A tryptophan on a helix stands out in this site on a START-like domain-containing protein from Prevotellaceae. The site also includes an acidic loop, a basic helical patch and a second tryptophan on a strand.

Target: MEKNKITVEHLLNSTSKNIIWQLIGTDSGLQKWIADSVTLDGDQLTCAWGDAHRHHEVRMATVSVIEKYGRIRWSWDDETDGSYVEIRMEKCSLTGGYMLSVTDFTDDGDKDWLEDIWTSNFERLRRKCGV

Starting antibody Fv: VH: QVQLVQSGAEVKKPGSSVKVSCKASGYSITSADISWVRQAPGQGLEWMGRIGKDLIDTNYAQKFQGRVTITADKSTSTAYMELSSLRSEDTAVYYCAREFSAYPGLRIIVYWGQGTTVTVSS VL: QSVLTQPPSASGTPGQRVTISCSGSSSDIGYLGINWYQQLPGTAPKLLIYDNDLRSRGVPDRFSGSKSGTSASLAISGLQSEDEADYYCAADGSSPDTSVFGGGIKLTVL

Predicted starting complex, target first:
Amino acid sequence: MEKNKITVEHLLNSTSKNIIWQLIGTDSGLQKWIADSVTLDGDQLTCAWGDAHRHHEVRMATVSVIEKYGRIRWSWDDETDGSYVEIRMEKCSLTGGYMLSVTDFTDDGDKDWLEDIWTSNFERLRRKCGV
Amino acid sequence: QVQLVQSGAEVKKPGSSVKVSCKASGYSITSADISWVRQAPGQGLEWMGRIGKDLIDTNYAQKFQGRVTITADKSTSTAYMELSSLRSEDTAVYYCAREFSAYPGLRIIVYWGQGTTVTVSS
Amino acid sequence: QSVLTQPPSASGTPGQRVTISCSGSSSDIGYLGINWYQQLPGTAPKLLIYDNDLRSRGVPDRFSGSKSGTSASLAISGLQSEDEADYYCAADGSSPDTSVFGGGIKLTVL
């Protein structure tokens, strides 16, 4: 089974690197738009959806890269094929704002769907967090 | 392009069994879970069960536990749903569906088979 | 056991805004993402909204979703005659690796 690499980019309205980094590079920031609960303990990233005291689903990852104001990369512990998720921020010289880019991997036939999901996640980030 | 093509309509007598096939193309059948959903005339959608992408693990709705068997054959890229001890209320359109998991605990269905009408009459 | 409850029918006239509801019979169901499917007569269901409020590709922005507590809503603004269909909410069931559909709601455009 061959995984497809995808990259999704999204321009942000915000010009504040500190605000953007808090949203992509910290567990409290990721918790606002990636999962219902996010905890980073050392290099262990734990994401949960639902109610922690009732029905919920948990997915754990290992963080391999944190570069403040640059990128965060993690690999889901249930994927052993070298797949990863990377969120990168870069300043766009044309607008003065920041661009986020995500790299992710998916199975056959789901590339367009995963791209749509990340596009929607970025729209949720913009609307909920003002960036 | 992902496509699910189901076997043709069936007319069955009460007490018998039906086995509906669902041939997957445009993807490897081991890359996504497959669900079966039925709809009786004038009624709503009813989730019956799922086979995991390992083609081994199954989960069934309690209503169908003991009567439904979902299997798949990797070599033919085909999933099957067999419903036994048929009754007139099992008359329905039966769909196979390829799932995508947006995150754990959120399953979405984008690709549906065309449906297979099963009529159970005495 | 897990149940999603929808009213059996709703109606509206072209140009109006209608809201279709869905509620969980258990708070466990209501804490996970809710999906919405449209089913036109004689066709398989089509995904409209996923994860409470995200539109599927190609779905007009006059369709919107929301969720509050154990209740979810699908809103259709600028109602059109082609919106006449059955609408289902869906979620994972309270048992692991199970799924559930609501009973469905028939929307009539008068």

All structures and binding changes here are computed, not measured. Numbering is sequential along each chain. Binder residues carry VH or VL; unprefixed residues are the target's.

## Trial 1

Problem: VH Pro104 touches Trp49, Glu57 and Arg59, VH Val110 touches Trp113, and VL Leu54 touches Ser120 and Arg124. What do VH P104H, VH V110Y and VL L54D together do to the interaction?

Solution: They are predicted to loosen it greatly, so the starting design remains the current lead. No reliable pose emerges to explain why.

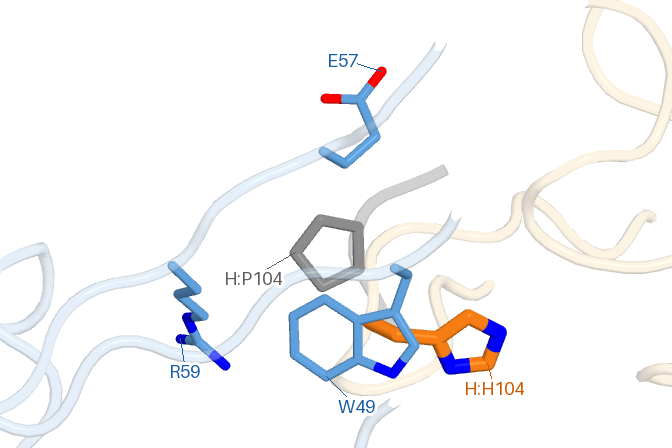
VH P104H overlaid on the earlier pose, with the old side chain gray, the new orange, and target Trp49, Glu57 and Arg59 blue. Only one of the repeated predictions is pictured each time, with dashes for its possible hydrogen bonds; some don't hold up in repeat predictions, and the text doesn't count them.

## Trial 2

Problem: VH Val110 contacts Trp113, VL Tyr31 contacts Gly50, Asp51 and Arg54, and VL Ser94 grazes His55. Which way does binding move with VH V110W, VL Y31G and VL S94A?

Solution: Upward: predicted binding improves, and all three carry forward. VH Trp110 covers Asp112 and Trp113, VL Gly31 only brushes the target, and VL Ala94 makes no lasting contact. Broader aromatic packing may help, but no substitution is isolated.

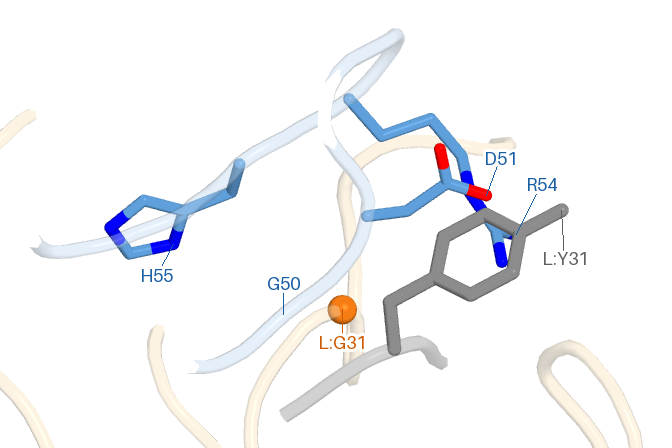
VL Y31G with Gly50, Asp51, Arg54 and His55.

## Trial 3

Problem: VL Ser27 makes a backbone hydrogen bond to Arg54, and VL Leu32 lies against Trp49, His55 and Glu57. How does a variant with VL S27Y and L32Q compare with the current lead?

Solution: It is predicted to bind far more weakly. The pose shifts, and both new side chains rest on Arg54. Losing leucine's nonpolar contact with Trp49 may contribute.

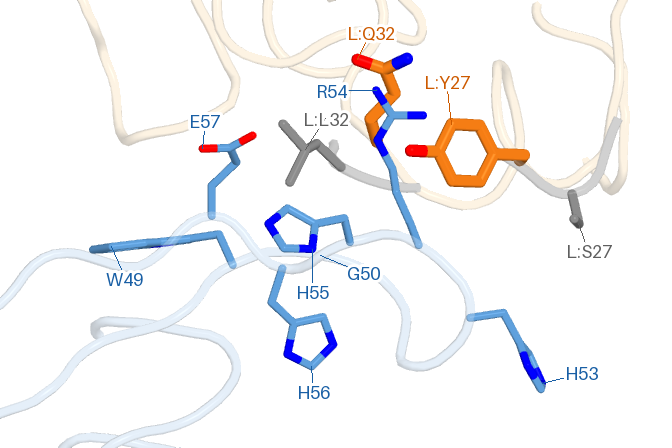
VL L32Q and S27Y with Trp49, Arg54, His55 and Glu57.

## Trial 4

Problem: VH Pro104 touches Trp49, Glu57 and Arg59, while VL Gly30 and VL Gly33 lack stable contacts. Would VH P104K, VL G30A and VL G33F improve the current lead?

Solution: No, they are a large predicted setback, with no dependable pose. Replacing two glycines might strain their loop.

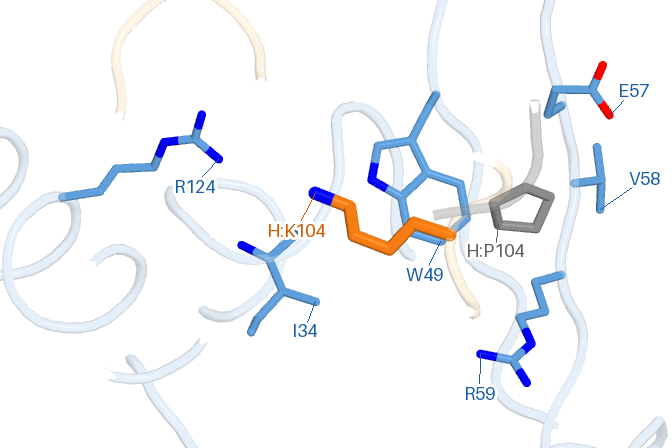
VH P104K overlaid on the earlier pose, with Trp49, Glu57 and Arg59.

## Trial 5

Problem: VH Phe100 rests on Asp110 and Trp113, and VH Gly105 grazes Glu57. True or false: VH F100T with G105Y would favor binding.

Solution: False; the pair strongly disfavors modelled binding. VH Thr100 hydrogen-bonds to Trp113 and VH Tyr105 meets Trp49 and Glu57, but the pose moves, separating VH Tyr103 and VH Pro104 from Trp49. Redistributing bulk may unseat this loop.

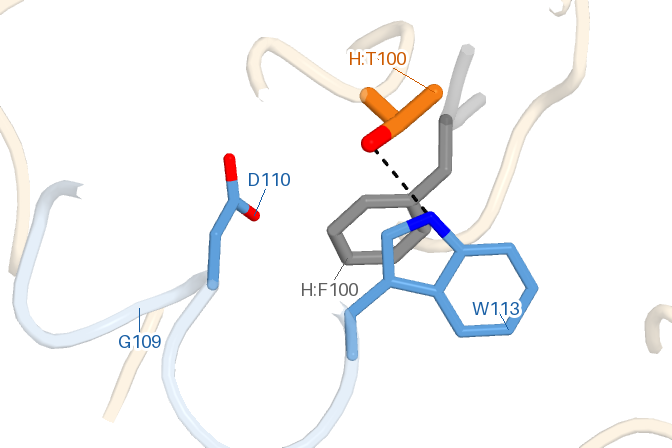
VH F100T with Gly109, Asp110 and Trp113.

## Trial 6

Problem: VH Tyr103 contacts Trp49, and VL Gly31 brushes Gly50, Asp51 and His55. Is VH Y103L with VL G31E deleterious?

Solution: Yes, severely so in the prediction. The pose is uncertain, though glutamate near Asp51 could be repelled.

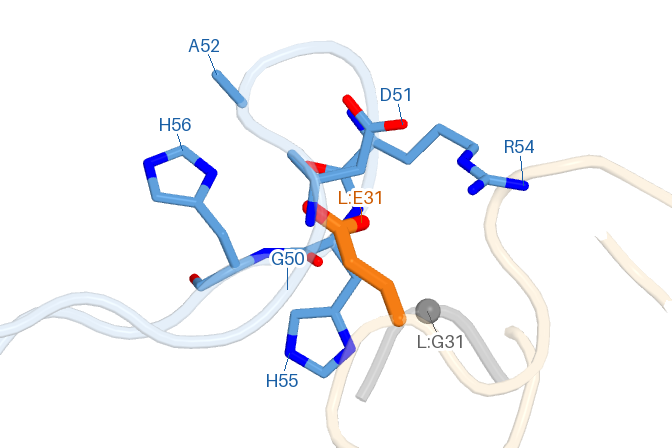
VL G31E overlaid on the earlier pose, with Gly50, Asp51 and His55.

## Trial 7

Problem: VH Gly105 grazes Glu57, and VL Asp92 hydrogen-bonds to His55. What do VH G105N and VL D92Y do to the interaction?

Solution: Nothing notable; the modelled interaction holds, and the current lead stays. In a shifted pose, VH Asn105 meets Trp49, while VL Tyr92 touches His55 without the hydrogen bond. Gains and losses apparently cancel.

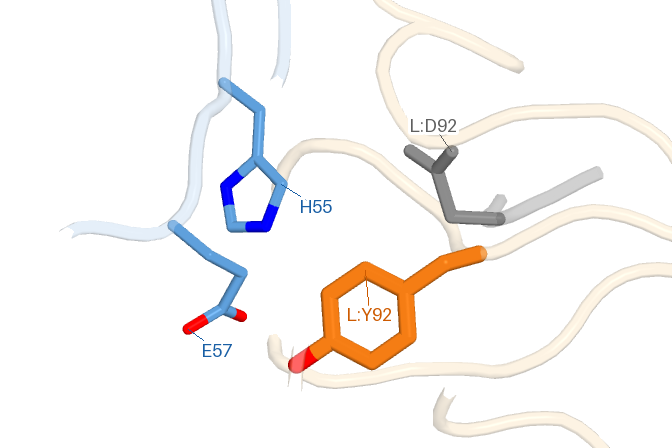
VL D92Y with His55 and Glu57.

## Trial 8

Problem: VH Ile108 touches Trp113, and VL Leu32 touches Trp49, His55 and Glu57. In which direction do VH I108N and VL L32H move binding?

Solution: No clear change is predicted, and neither is kept. VH Asn108 leaves Trp113, and VL His32 only skims leucine's partners. New packing in the shifted pose, including VH Phe100 against Ile117, may compensate.

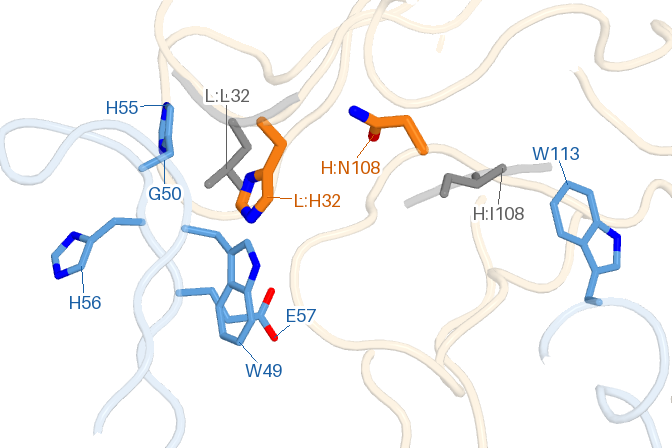
VL L32H and VH I108N with Trp49, His55, Glu57 and Trp113.

## Trial 9

Problem: VH Ala102 just reaches Ile117, and VH Tyr103 lies on Trp49. How does a variant with VH A102M and Y103R bind compared with the current lead?

Solution: It is predicted to bind more tightly and becomes the current lead. VH Met102 brushes Ile117 and Asn121, and VH Arg103 keeps the Trp49 contact. Possible reasons are a cation's attraction to that ring and new packing of VH Phe100 and VH Trp110 against Ile117.

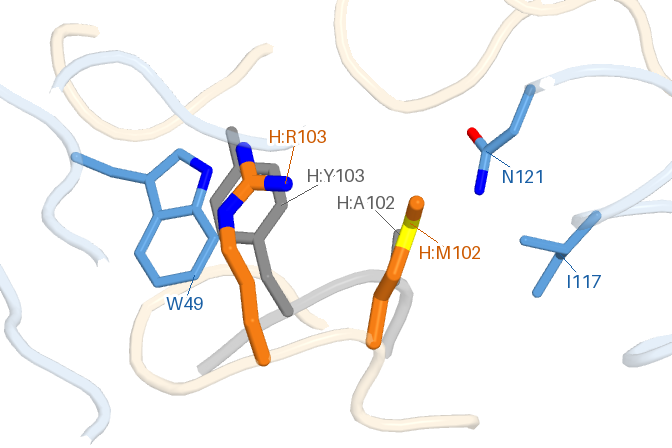
VH A102M and Y103R with Trp49, Ile117 and Asn121.

## Trial 10

Problem: VL Leu32 contacts Trp49, His55, His56 and Glu57, while VL Pro96 has no regular partner. Would adopting VL L32W and P96L be an improvement?

Solution: No, a predicted setback. VL Leu96 reaches Glu57, but VL Trp32 holds no contact, suggesting that its large ring fits poorly there.

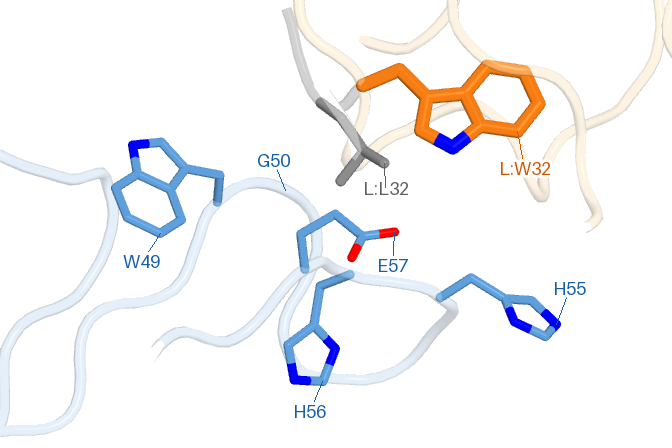
VL L32W with Trp49, His55, His56 and Glu57.

## Trial 11

Problem: Framework residue VL Tyr50 touches Ile117, and VL Asp53 forms salt bridges with Arg124 and Arg127. True or false: VL Y50I with D53Q would favor binding.

Solution: False; predicted binding falls steeply, with no trustworthy pose. Removing both a ring and a charge may loosen the grip on the helix.

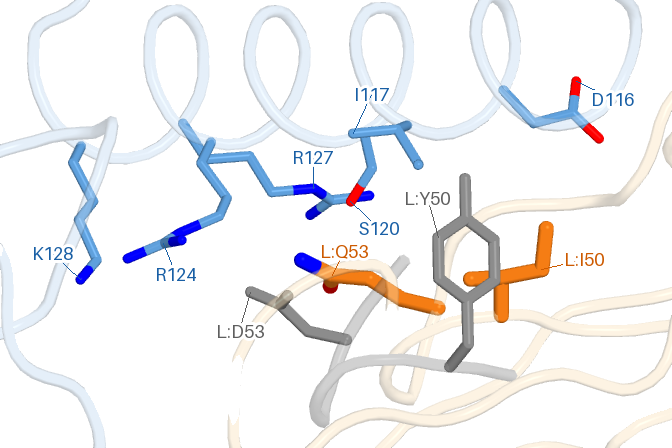
VL D53Q and Y50I overlaid on the earlier pose, with Ile117, Arg124 and Arg127.

## Trial 12

Problem: VH Pro104 touches Glu57, and VL Asp53 pairs with Arg124 and Arg127. Does VH P104L with VL D53S harm binding?

Solution: Yes, the computed harm is large. Without a reliable pose, contacts cannot show which substitution matters.

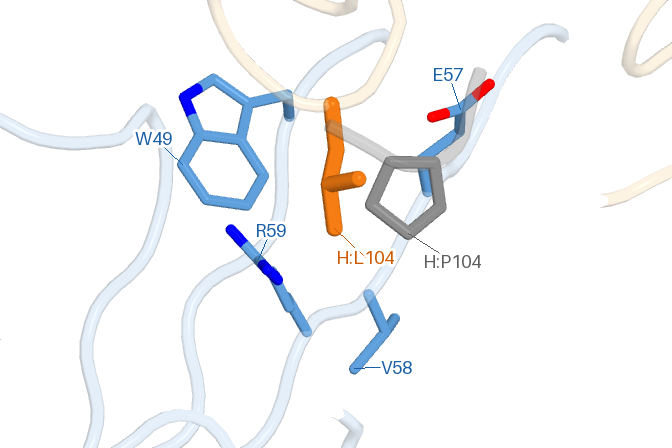
VH P104L overlaid on the earlier pose, with Trp49, Glu57 and Arg59.

## Trial 13

Problem: VH Phe100 contacts Asp110 and Ile117, and VL Asp53 pairs with the same two arginines. What do VH F100Y and VL D53S do to the interaction?

Solution: It is predicted to hold about level, and neither is kept. VH Tyr100 preserves the ring's contacts, while VL Ser53 loses the salt bridges. These seem dispensable here, perhaps offset by new packing elsewhere.

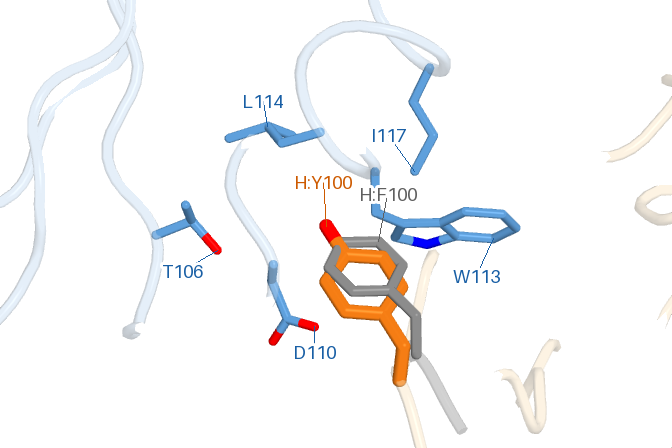
VH F100Y with Asp110, Trp113 and Ile117.

## Trial 14

Problem: VH Pro104 touches Glu57, while VH Ile56 and VL Ser99 lack lasting contacts. Which way does binding go with VH I56V, VH P104K and VL S99H?

Solution: Downward: modelled binding deteriorates. Of the three, only VH Lys104 engages the target, at Trp49. The pose shifts, and VH Arg103 leaves that ring for Arg59, where like charges probably repel.

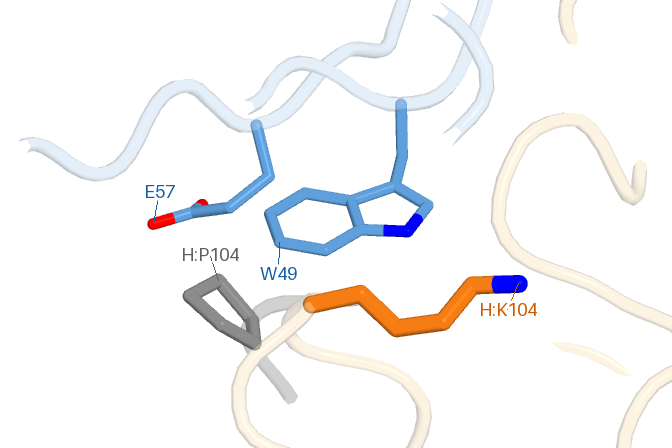
VH P104K with Trp49 and Glu57, the old binder overlaid on the new pose.

## Trial 15

Problem: VH Pro104 rests against Glu57, which VH Gly105 grazes. How does a variant with VH P104K and G105N compare with the current lead?

Solution: It is predicted to bind more tightly, and both carry forward. Each new residue makes a backbone hydrogen bond to Glu57. Both appear in earlier combinations without a gain, so the benefit may depend on a loop shape they adopt together.

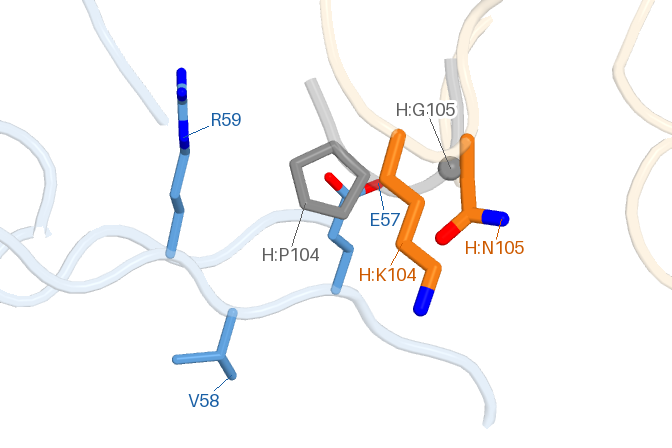
VH P104K and G105N with Glu57, Val58 and Arg59.

## Trial 16

Problem: VL Leu32 touches Trp49, His55 and His56, and VL Asp53 now pairs with Arg124, Arg127 and Lys128. Would VL L32F and D53S improve the current lead?

Solution: No, a major setback is predicted, with no settled pose. Crowding near Trp49 might compound the loss of charge pairing.

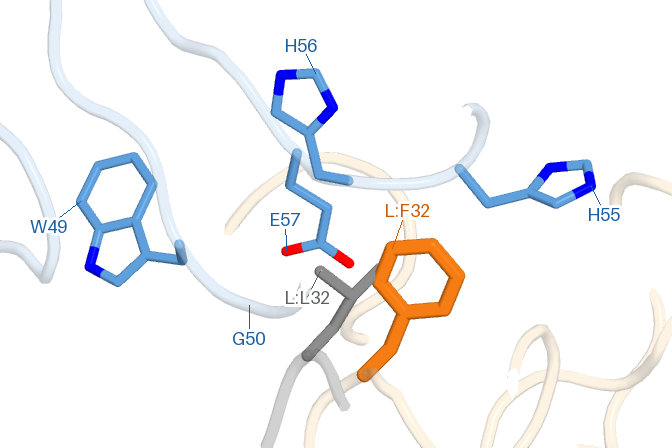
VL L32F with Trp49, His55 and His56.

## Trial 17

Problem: VH Ser31 touches Asp108, VL Asp53 pairs with those three basic residues, and VL Arg57 pairs with Asp116. True or false: VH S31G, VL D53Y and VL R57Q would favor binding.

Solution: False; they are expected to disfavor it heavily. The pose is unresolved, but losing two complementary charges is a plausible cause.

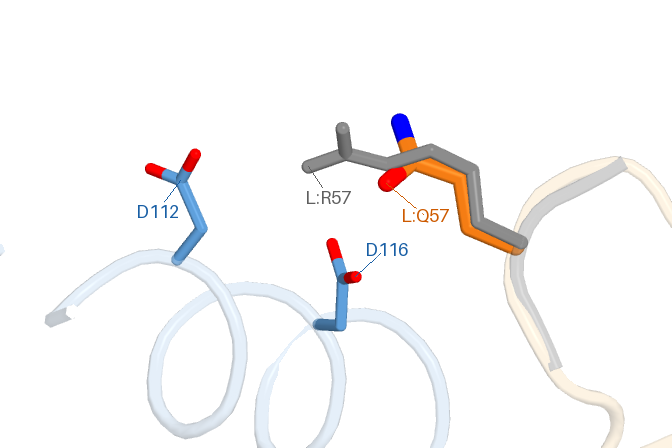
VL R57Q overlaid on the earlier pose, with Asp112 and Asp116.

## What the target wants

The best design comes from trial 15 and is predicted to bind far better than the start, with a confidently modelled interface. It carries VH A102M, Y103R, P104K, G105N and V110W, plus VL Y31G and S94A.

Final design: VH: QVQLVQSGAEVKKPGSSVKVSCKASGYSITSADISWVRQAPGQGLEWMGRIGKDLIDTNYAQKFQGRVTITADKSTSTAYMELSSLRSEDTAVYYCAREFSMRKNLRIIWYWGQGTTVTVSS VL: QSVLTQPPSASGTPGQRVTISCSGSSSDIGGLGINWYQQLPGTAPKLLIYDNDLRSRGVPDRFSGSKSGTSASLAISGLQSEDEADYYCAADGASPDTSVFGGGIKLTVL

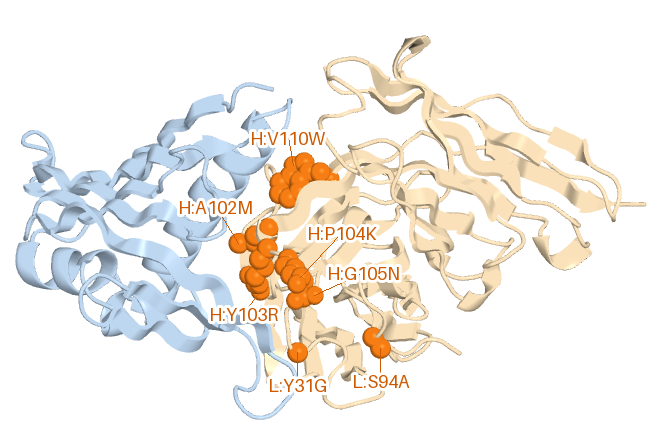
The final complex, with the target pale blue, the binder pale orange and side chains that differ from the start as orange spheres.

The predictions favor a third VH binding loop that covers Trp113 and Ile117, using aromatic rings at VH 100 and 110 and methionine at VH 102. The same loop sets VH Arg103 against Trp49, while VH Lys104 and VH Asn105 make backbone hydrogen bonds to Glu57. The substitutions arrive in groups, so their individual shares are unknown.

Around this core, the favored design matches charges. VH Lys53 and VH Arg98 meet the acidic loop of Asp107, Asp108 and Asp110, VL Arg57 meets Asp116, and VL Asp51 and VL Asp53 face the basic patch around Arg124. It also retains the aromatic VL Tyr50 against the helix and the medium-sized, nonpolar VL Leu32 beside Trp49.

The predictions argue against large rings at VL 32, an acid at VL 31, losing the ring at VH 100, and replacing VH Pro104 without the accompanying VH G105N. They also favor keeping VL Asp53, although one combination tolerates its loss.